# Reshaping an antibody interface on a Burkholderia cupin

A tryptophan set in a β-strand, with a phenylalanine and charged residues for company, was the landmark of this site on the (S)-ureidoglycine aminohydrolase cupin domain-containing protein from Burkholderia. The binder was an antibody Fv. All structures and outcomes described here came from computation, and none was measured.

Target sequence: MPAVLDISAITDALAPNGEPVQYRVPPAKLIAGDPLQTLTPGFTSPCGRFSTGIWESTPGRWHVAYTEAEYCEILEGTSVIADPEGNTKTVRAGDRFVIPPGFRGTWEVVERTRKIFVAYDEQPPA

Starting Fv: VH: EVQLVESGAEVKKPGSSVKVSCKASGDNFRNFILSWVRQAPGQGLEWMGGINIRYDTTNYAQKFQGRVTITADESTSTAYMELSSLRSEDTAVYYCARLTILKIPGEPSRFGLDVWGQGTTVTVSS VL: QSALTQPASVSGSLGQSVTISCTGSSSDPGKELYASWYQQHPGKAPNLMIYDTVRRIGVSNRFSGSKSGNTASLTISGLQAEDEADYYCSSFPSLTIGVFGGGTKLTVL

Numbering runs sequentially along each chain, and antibody residues are marked VH or VL.

In the starting model, CDR-H3 reached across the strands, placing VH P105 against target W55 and F117 and pairing VH K103 with target E68. CDR-H1, CDR-H2 and CDR-L3 gathered around the target loop bearing P46 and C47, while CDR-L2 lay beside target E19, V21 and Y23. Each mutant was compared with its parent, the best design up to that point.

## 1. VH N31->V/L102->F

Swapping VH N31->V/L102->F, in CDR-H1 and CDR-H3, made predicted binding much weaker. VH N31 had touched target P46, whereas the valine met target D12. The phenylalanine kept the leucine's contacts with target L39 and P41 and added V21. The pose shifted, however, and CDR-H2 lost part of its hold on target P46 and C47. Neither swap could be blamed alone.

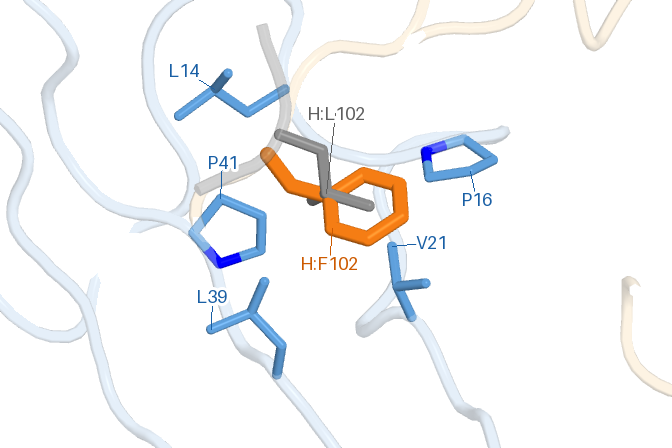
VH L102->F near target L14, P16, V21, L39 and P41, with the old side chain gray, the new one orange and target residues blue. Each close-up shows one of several predicted models, with close polar atoms joined by dashes; some don't hold up in repeat predictions, and the text doesn't count them.

## 2. VH G106->I

The CDR-H3 mutant VH G106->I ranked far worse. The glycine had hydrogen-bonded through its backbone to target E68, and with isoleucine the Fv could not be placed reliably. A bulky hydrophobic group may have been hard to accommodate beside that polar contact, though the uncertain structure could not confirm this.

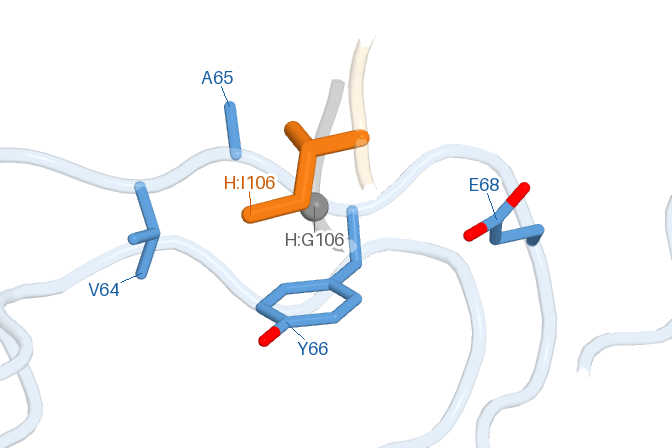
VH G106->I beside target V64, A65, Y66 and E68.

## 3. VH G106->N/E107->R

With VH G106->N/E107->R, the modelled interaction got stronger, and this mutant became the parent. The asparagine preserved the backbone bond to target E68, rested against V64 and Y66, and hydrogen-bonded to the backbone of A65. The arginine gave up the glutamate's salt bridge to target K29, lying instead along Y23 and P26 and bonding to the backbone of R24.

Nearby, VH K103 gained a salt bridge to target D121 and contact with A119, while VH P105 lost target K115. The added polar contacts plausibly helped, but the credit could not be divided between the swaps.

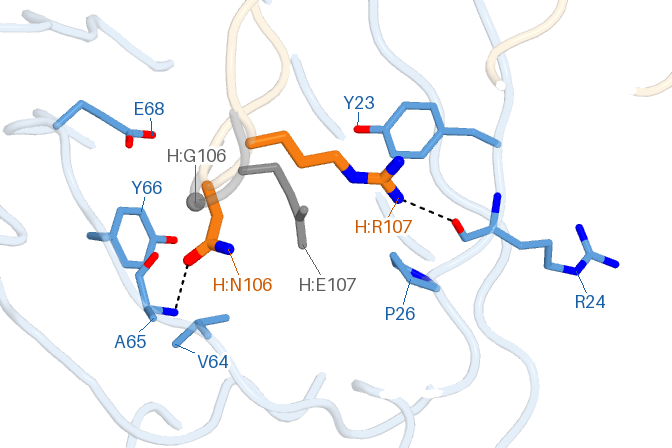
VH G106->N/E107->R among target Y23, R24, P26, V64, A65, Y66 and E68.

## 4. VH S109->G

Predicted binding was weaker after VH S109->G, further along CDR-H3. The serine had leaned on target P125, near the C-terminus, and glycine made no lasting contact. VL S94 picked up target A126, evidently without making up the difference. Glycine may also have left the loop more flexible.

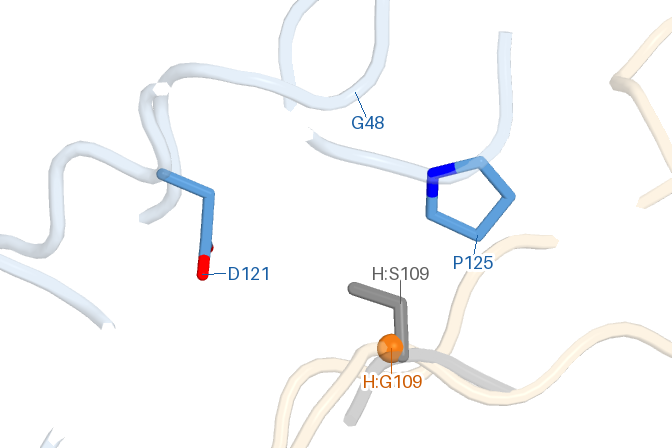
VH S109->G with target G48, D121 and P125.

## 5. VH I33->Y

VH I33->Y, in CDR-H1, greatly weakened the modelled interaction. Isoleucine had sat against the ring of target P46, but tyrosine found no stable partner. VH N52 also lost its hydrogen bond to that proline's backbone, and VH Y55 came away from target P46 and C47. The larger ring probably disturbed the fit of the whole cluster.

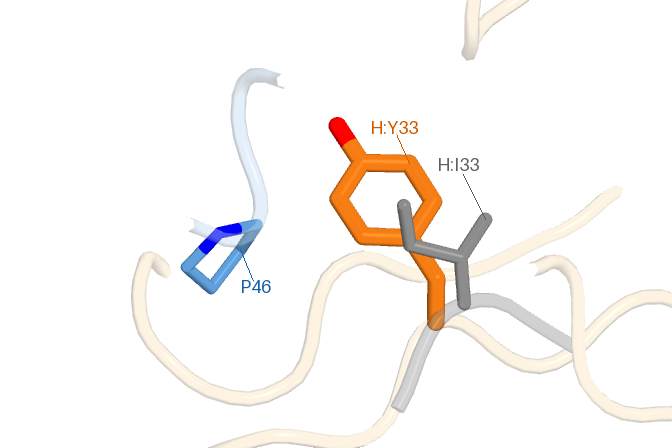
VH I33->Y next to target P46.

## 6. VL L95->F

In CDR-L3, VL L95->F ranked far below the parent. Leucine had touched only target C47, while phenylalanine spread over P46, C47 and G48. Elsewhere, VH S109 lost target P125. These contacts did not readily explain so large a drop, although the ring may have crowded the target loop.

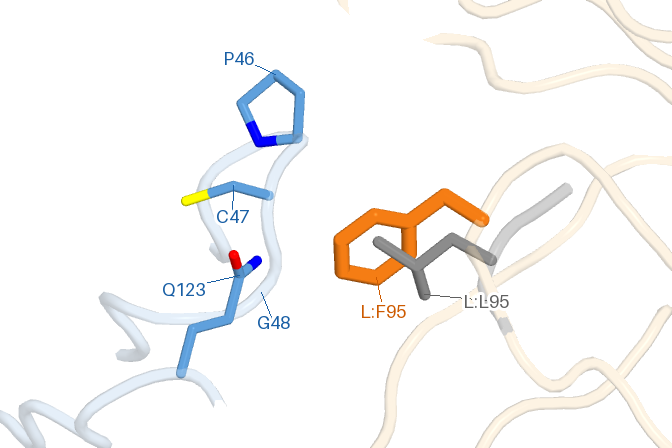
VL L95->F alongside target P46, C47, G48 and Q123.

## 7. VH I101->T

The CDR-H3 swap VH I101->T left predicted binding much weaker. Isoleucine had rested on target T44, which the smaller, more polar threonine only grazed. VH I33 and N52 lost their contacts with target P46, and VH Y55 lost target C47. This suggested that the isoleucine's hydrophobic bulk helped seat the neighbouring CDRs on the same loop.

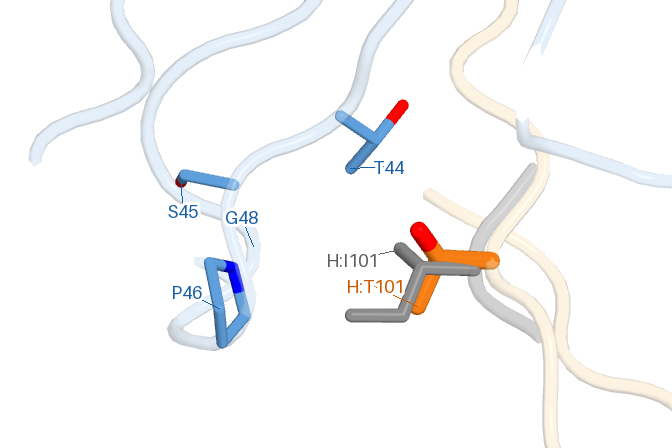
VH I101->T beside target T44, S45, P46 and G48.

## 8. VH F111->L

VH F111->L, late in CDR-H3, left the ranking essentially unchanged. Leucine met target P125 just as phenylalanine had, so an aliphatic surface seemed to serve as well as an aromatic one against this proline. The parent kept its phenylalanine.

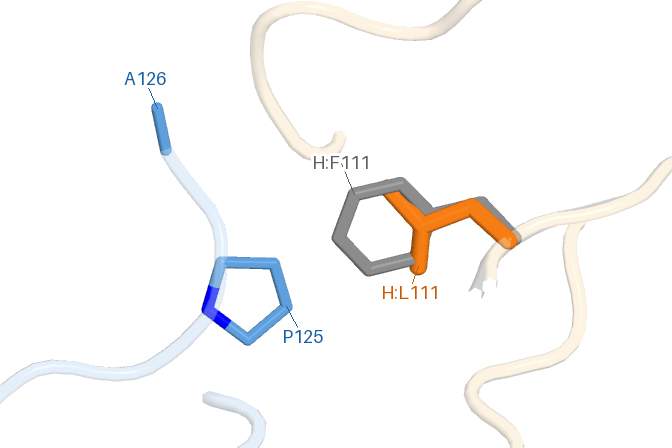
VH F111->L with target P125 and A126.

## 9. VH P105->V

The modelled interaction became far weaker with VH P105->V, in the middle of CDR-H3. Proline had nestled against target W55 and F117, and the valine mutant gave no trustworthy binding geometry. Proline both fits well against aromatic rings and restricts the backbone. Either property may have mattered, since a hydrophobic residue of similar size could not replace it.

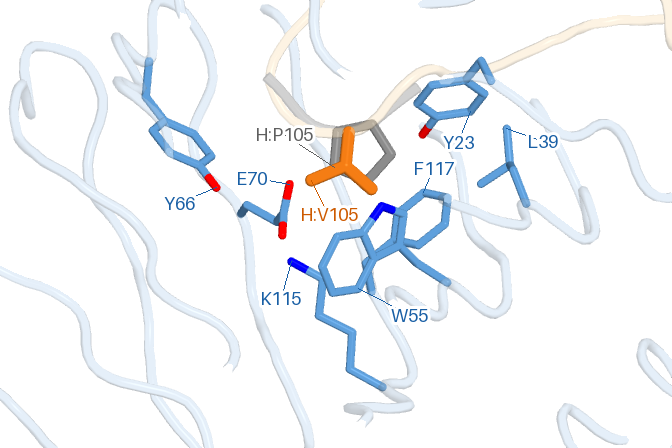
VH P105->V amid target Y23, L39, W55, Y66, E70, K115 and F117.

## 10. VH I104->L

One position earlier, VH I104->L ranked about level with the parent and was not kept. Leucine retained the isoleucine's contact with target Y23 and also reached L39. This patch apparently accepted either isomer, and the extra contact brought no clear benefit.

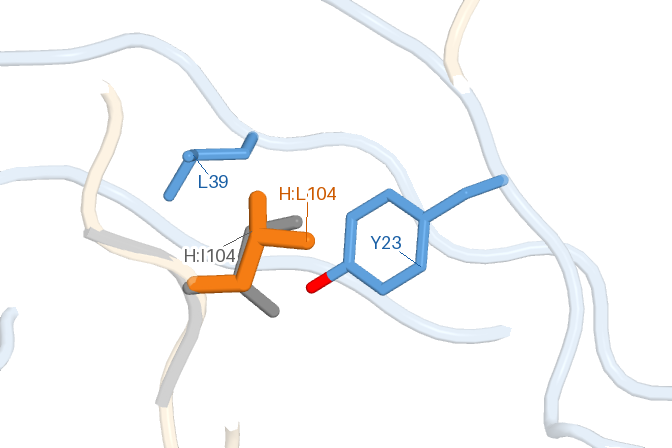
VH I104->L near target Y23 and L39.

## 11. VH R107->F

Predicted binding hardly changed with VH R107->F, so arginine stayed. Phenylalanine kept target P26 and reached K29, but gave up Y23 and the hydrogen bond to the R24 backbone. VH S109 also lost target P125. The arginine's charge and hydrogen bond therefore looked replaceable, perhaps because the ring offered comparable nonpolar contact.

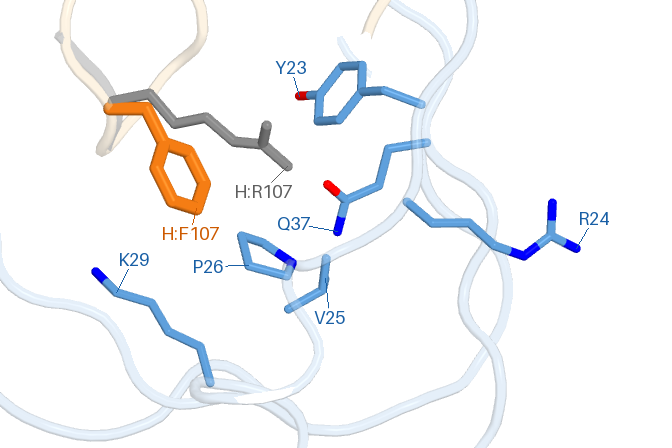
VH R107->F with target Y23, R24, V25, P26, K29 and Q37.

## 12. VH N106->S

VH N106->S ranked better and was carried forward as the parent. Serine held on to target Y66 and the backbone bond to E68, while shedding the asparagine's contact with V64 and its bond to A65. The contacts alone did not account for the gain. Possibly the shorter side chain fitted with less strain.

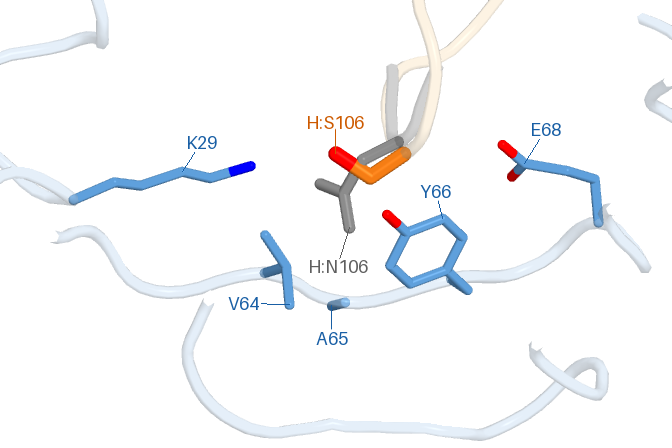
VH N106->S near target K29, V64, A65, Y66 and E68.

## 13. VH S106->M

At the same position, VH S106->M made the modelled interaction much weaker. Methionine touched target W55, W62, V64 and W107 as well as Y66, but the backbone bond to E68 disappeared. The pose moved, and VH P105 lost contact with target E70. Accommodating a long hydrophobic chain among the aromatic residues seemed to have pulled CDR-H3 out of place.

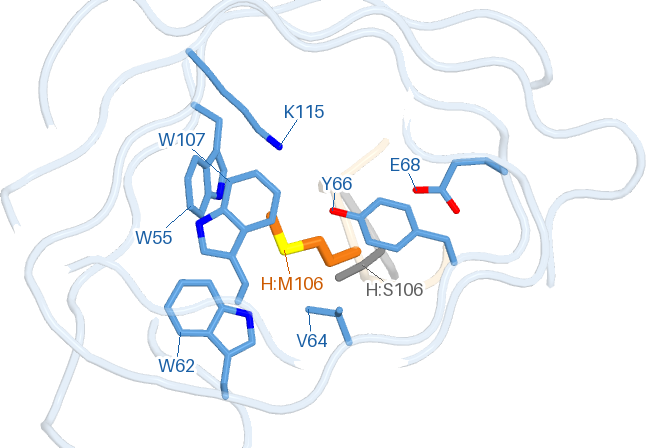
VH S106->M among target W55, W62, V64, Y66, E68, W107 and K115.

## 14. VH S106->A/VL R56->A

The mutant VH S106->A/VL R56->A ranked far worse. In VH, alanine preserved the serine's contact with target Y66 and backbone bond to E68, and VH L102 gained target P41. In CDR-L2, removing the arginine abolished a salt bridge to target E19 and left no persistent contact. That lost charge pair was the likelier cause, but neither swap was tested alone.

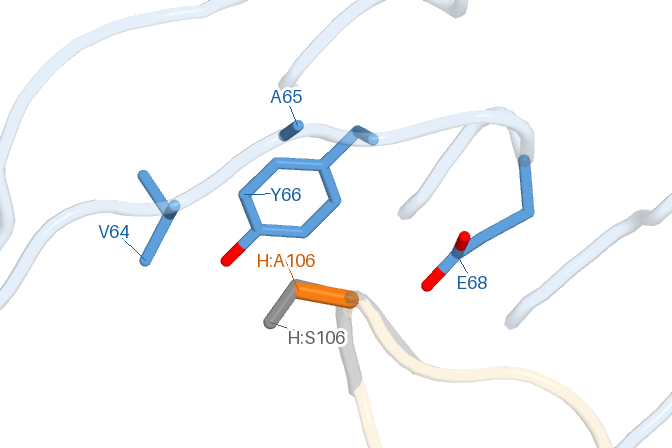
VH S106->A beside target V64, A65, Y66 and E68.

## 15. VL V54->A

VL V54->A, in CDR-L2, strengthened predicted binding and gave a new parent. Alanine touched target V21 and Y23 as valine had, and the differences lay with its neighbours. VL R55 gained hydrogen bonds to target Q22, including a backbone-to-backbone pairing, and the backbone of VL I57 bonded to target E19. The smaller side chain probably let CDR-L2 settle closer to the target strand.

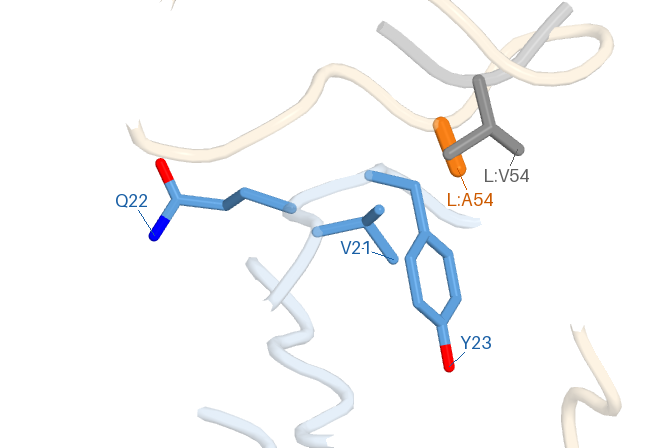
VL V54->A with target V21, Q22 and Y23.

## 16. VH S106->T

With VH S106->T, the modelled interaction stayed much the same, and serine was retained. Both residues touched target V64 and Y66 and made the backbone bond to E68, although VH P105 lost a contact it had in the parent with target K115. Since threonine was tolerated, β-branching alone seemed unlikely to explain the earlier isoleucine result.

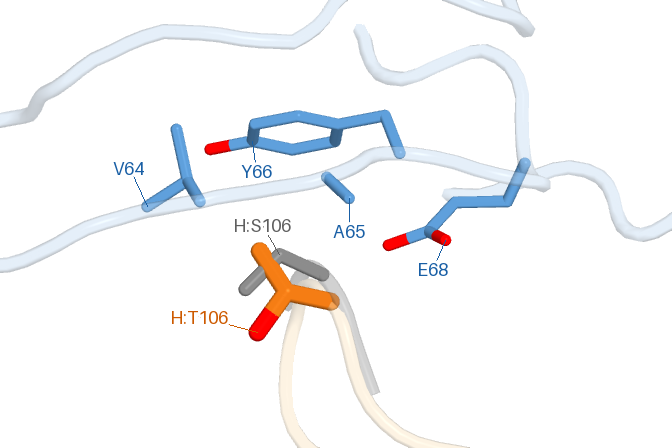
VH S106->T next to target V64, A65, Y66 and E68.

## The final design and what the target asks of a binder

The best design was mutant 15, which differed from the start by VH G106->S/E107->R and VL V54->A. It ranked far better than the starting Fv, and its interface was predicted with confidence.

Final Fv: VH: EVQLVESGAEVKKPGSSVKVSCKASGDNFRNFILSWVRQAPGQGLEWMGGINIRYDTTNYAQKFQGRVTITADESTSTAYMELSSLRSEDTAVYYCARLTILKIPSRPSRFGLDVWGQGTTVTVSS VL: QSALTQPASVSGSLGQSVTISCTGSSSDPGKELYASWYQQHPGKAPNLMIYDTARRIGVSNRFSGSKSGNTASLTISGLQAEDEADYYCSSFPSLTIGVFGGGTKLTVL

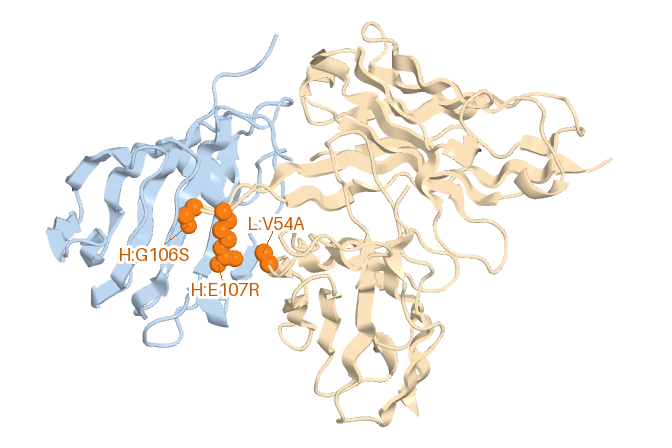
The whole final complex, with the target pale blue, the Fv pale orange and side chains that differ from the start as orange spheres.

At the centre of the site, the predictions favored proline at VH 105 against target W55 and F117, followed by a small polar residue, serine or threonine, whose backbone could bond to target E68. VH K103 paired with target E68 and D121, though it was never varied. There was more latitude nearby: isoleucine or leucine at VH 104, arginine or phenylalanine at VH 107, and phenylalanine or leucine at VH 111. Serine was preferred to glycine at VH 109.

On the flanks, the models favored the aliphatic VH I33, VH I101 and VL L95 around target T44 to C47. Along target E19 to Y23, they preferred a small alanine at VL 54, which came with new backbone hydrogen bonds, and probably an arginine at VL 56 for the salt bridge.

The predictions argued against aromatic rings at VH 33 or VL 95, a smaller polar residue at VH 101, valine in place of VH P105, and large hydrophobic side chains at VH 106. Touching more of the target was a poor guide by itself, and the favored side chains were generally those that left backbone hydrogen bonds and neighbouring contacts in place.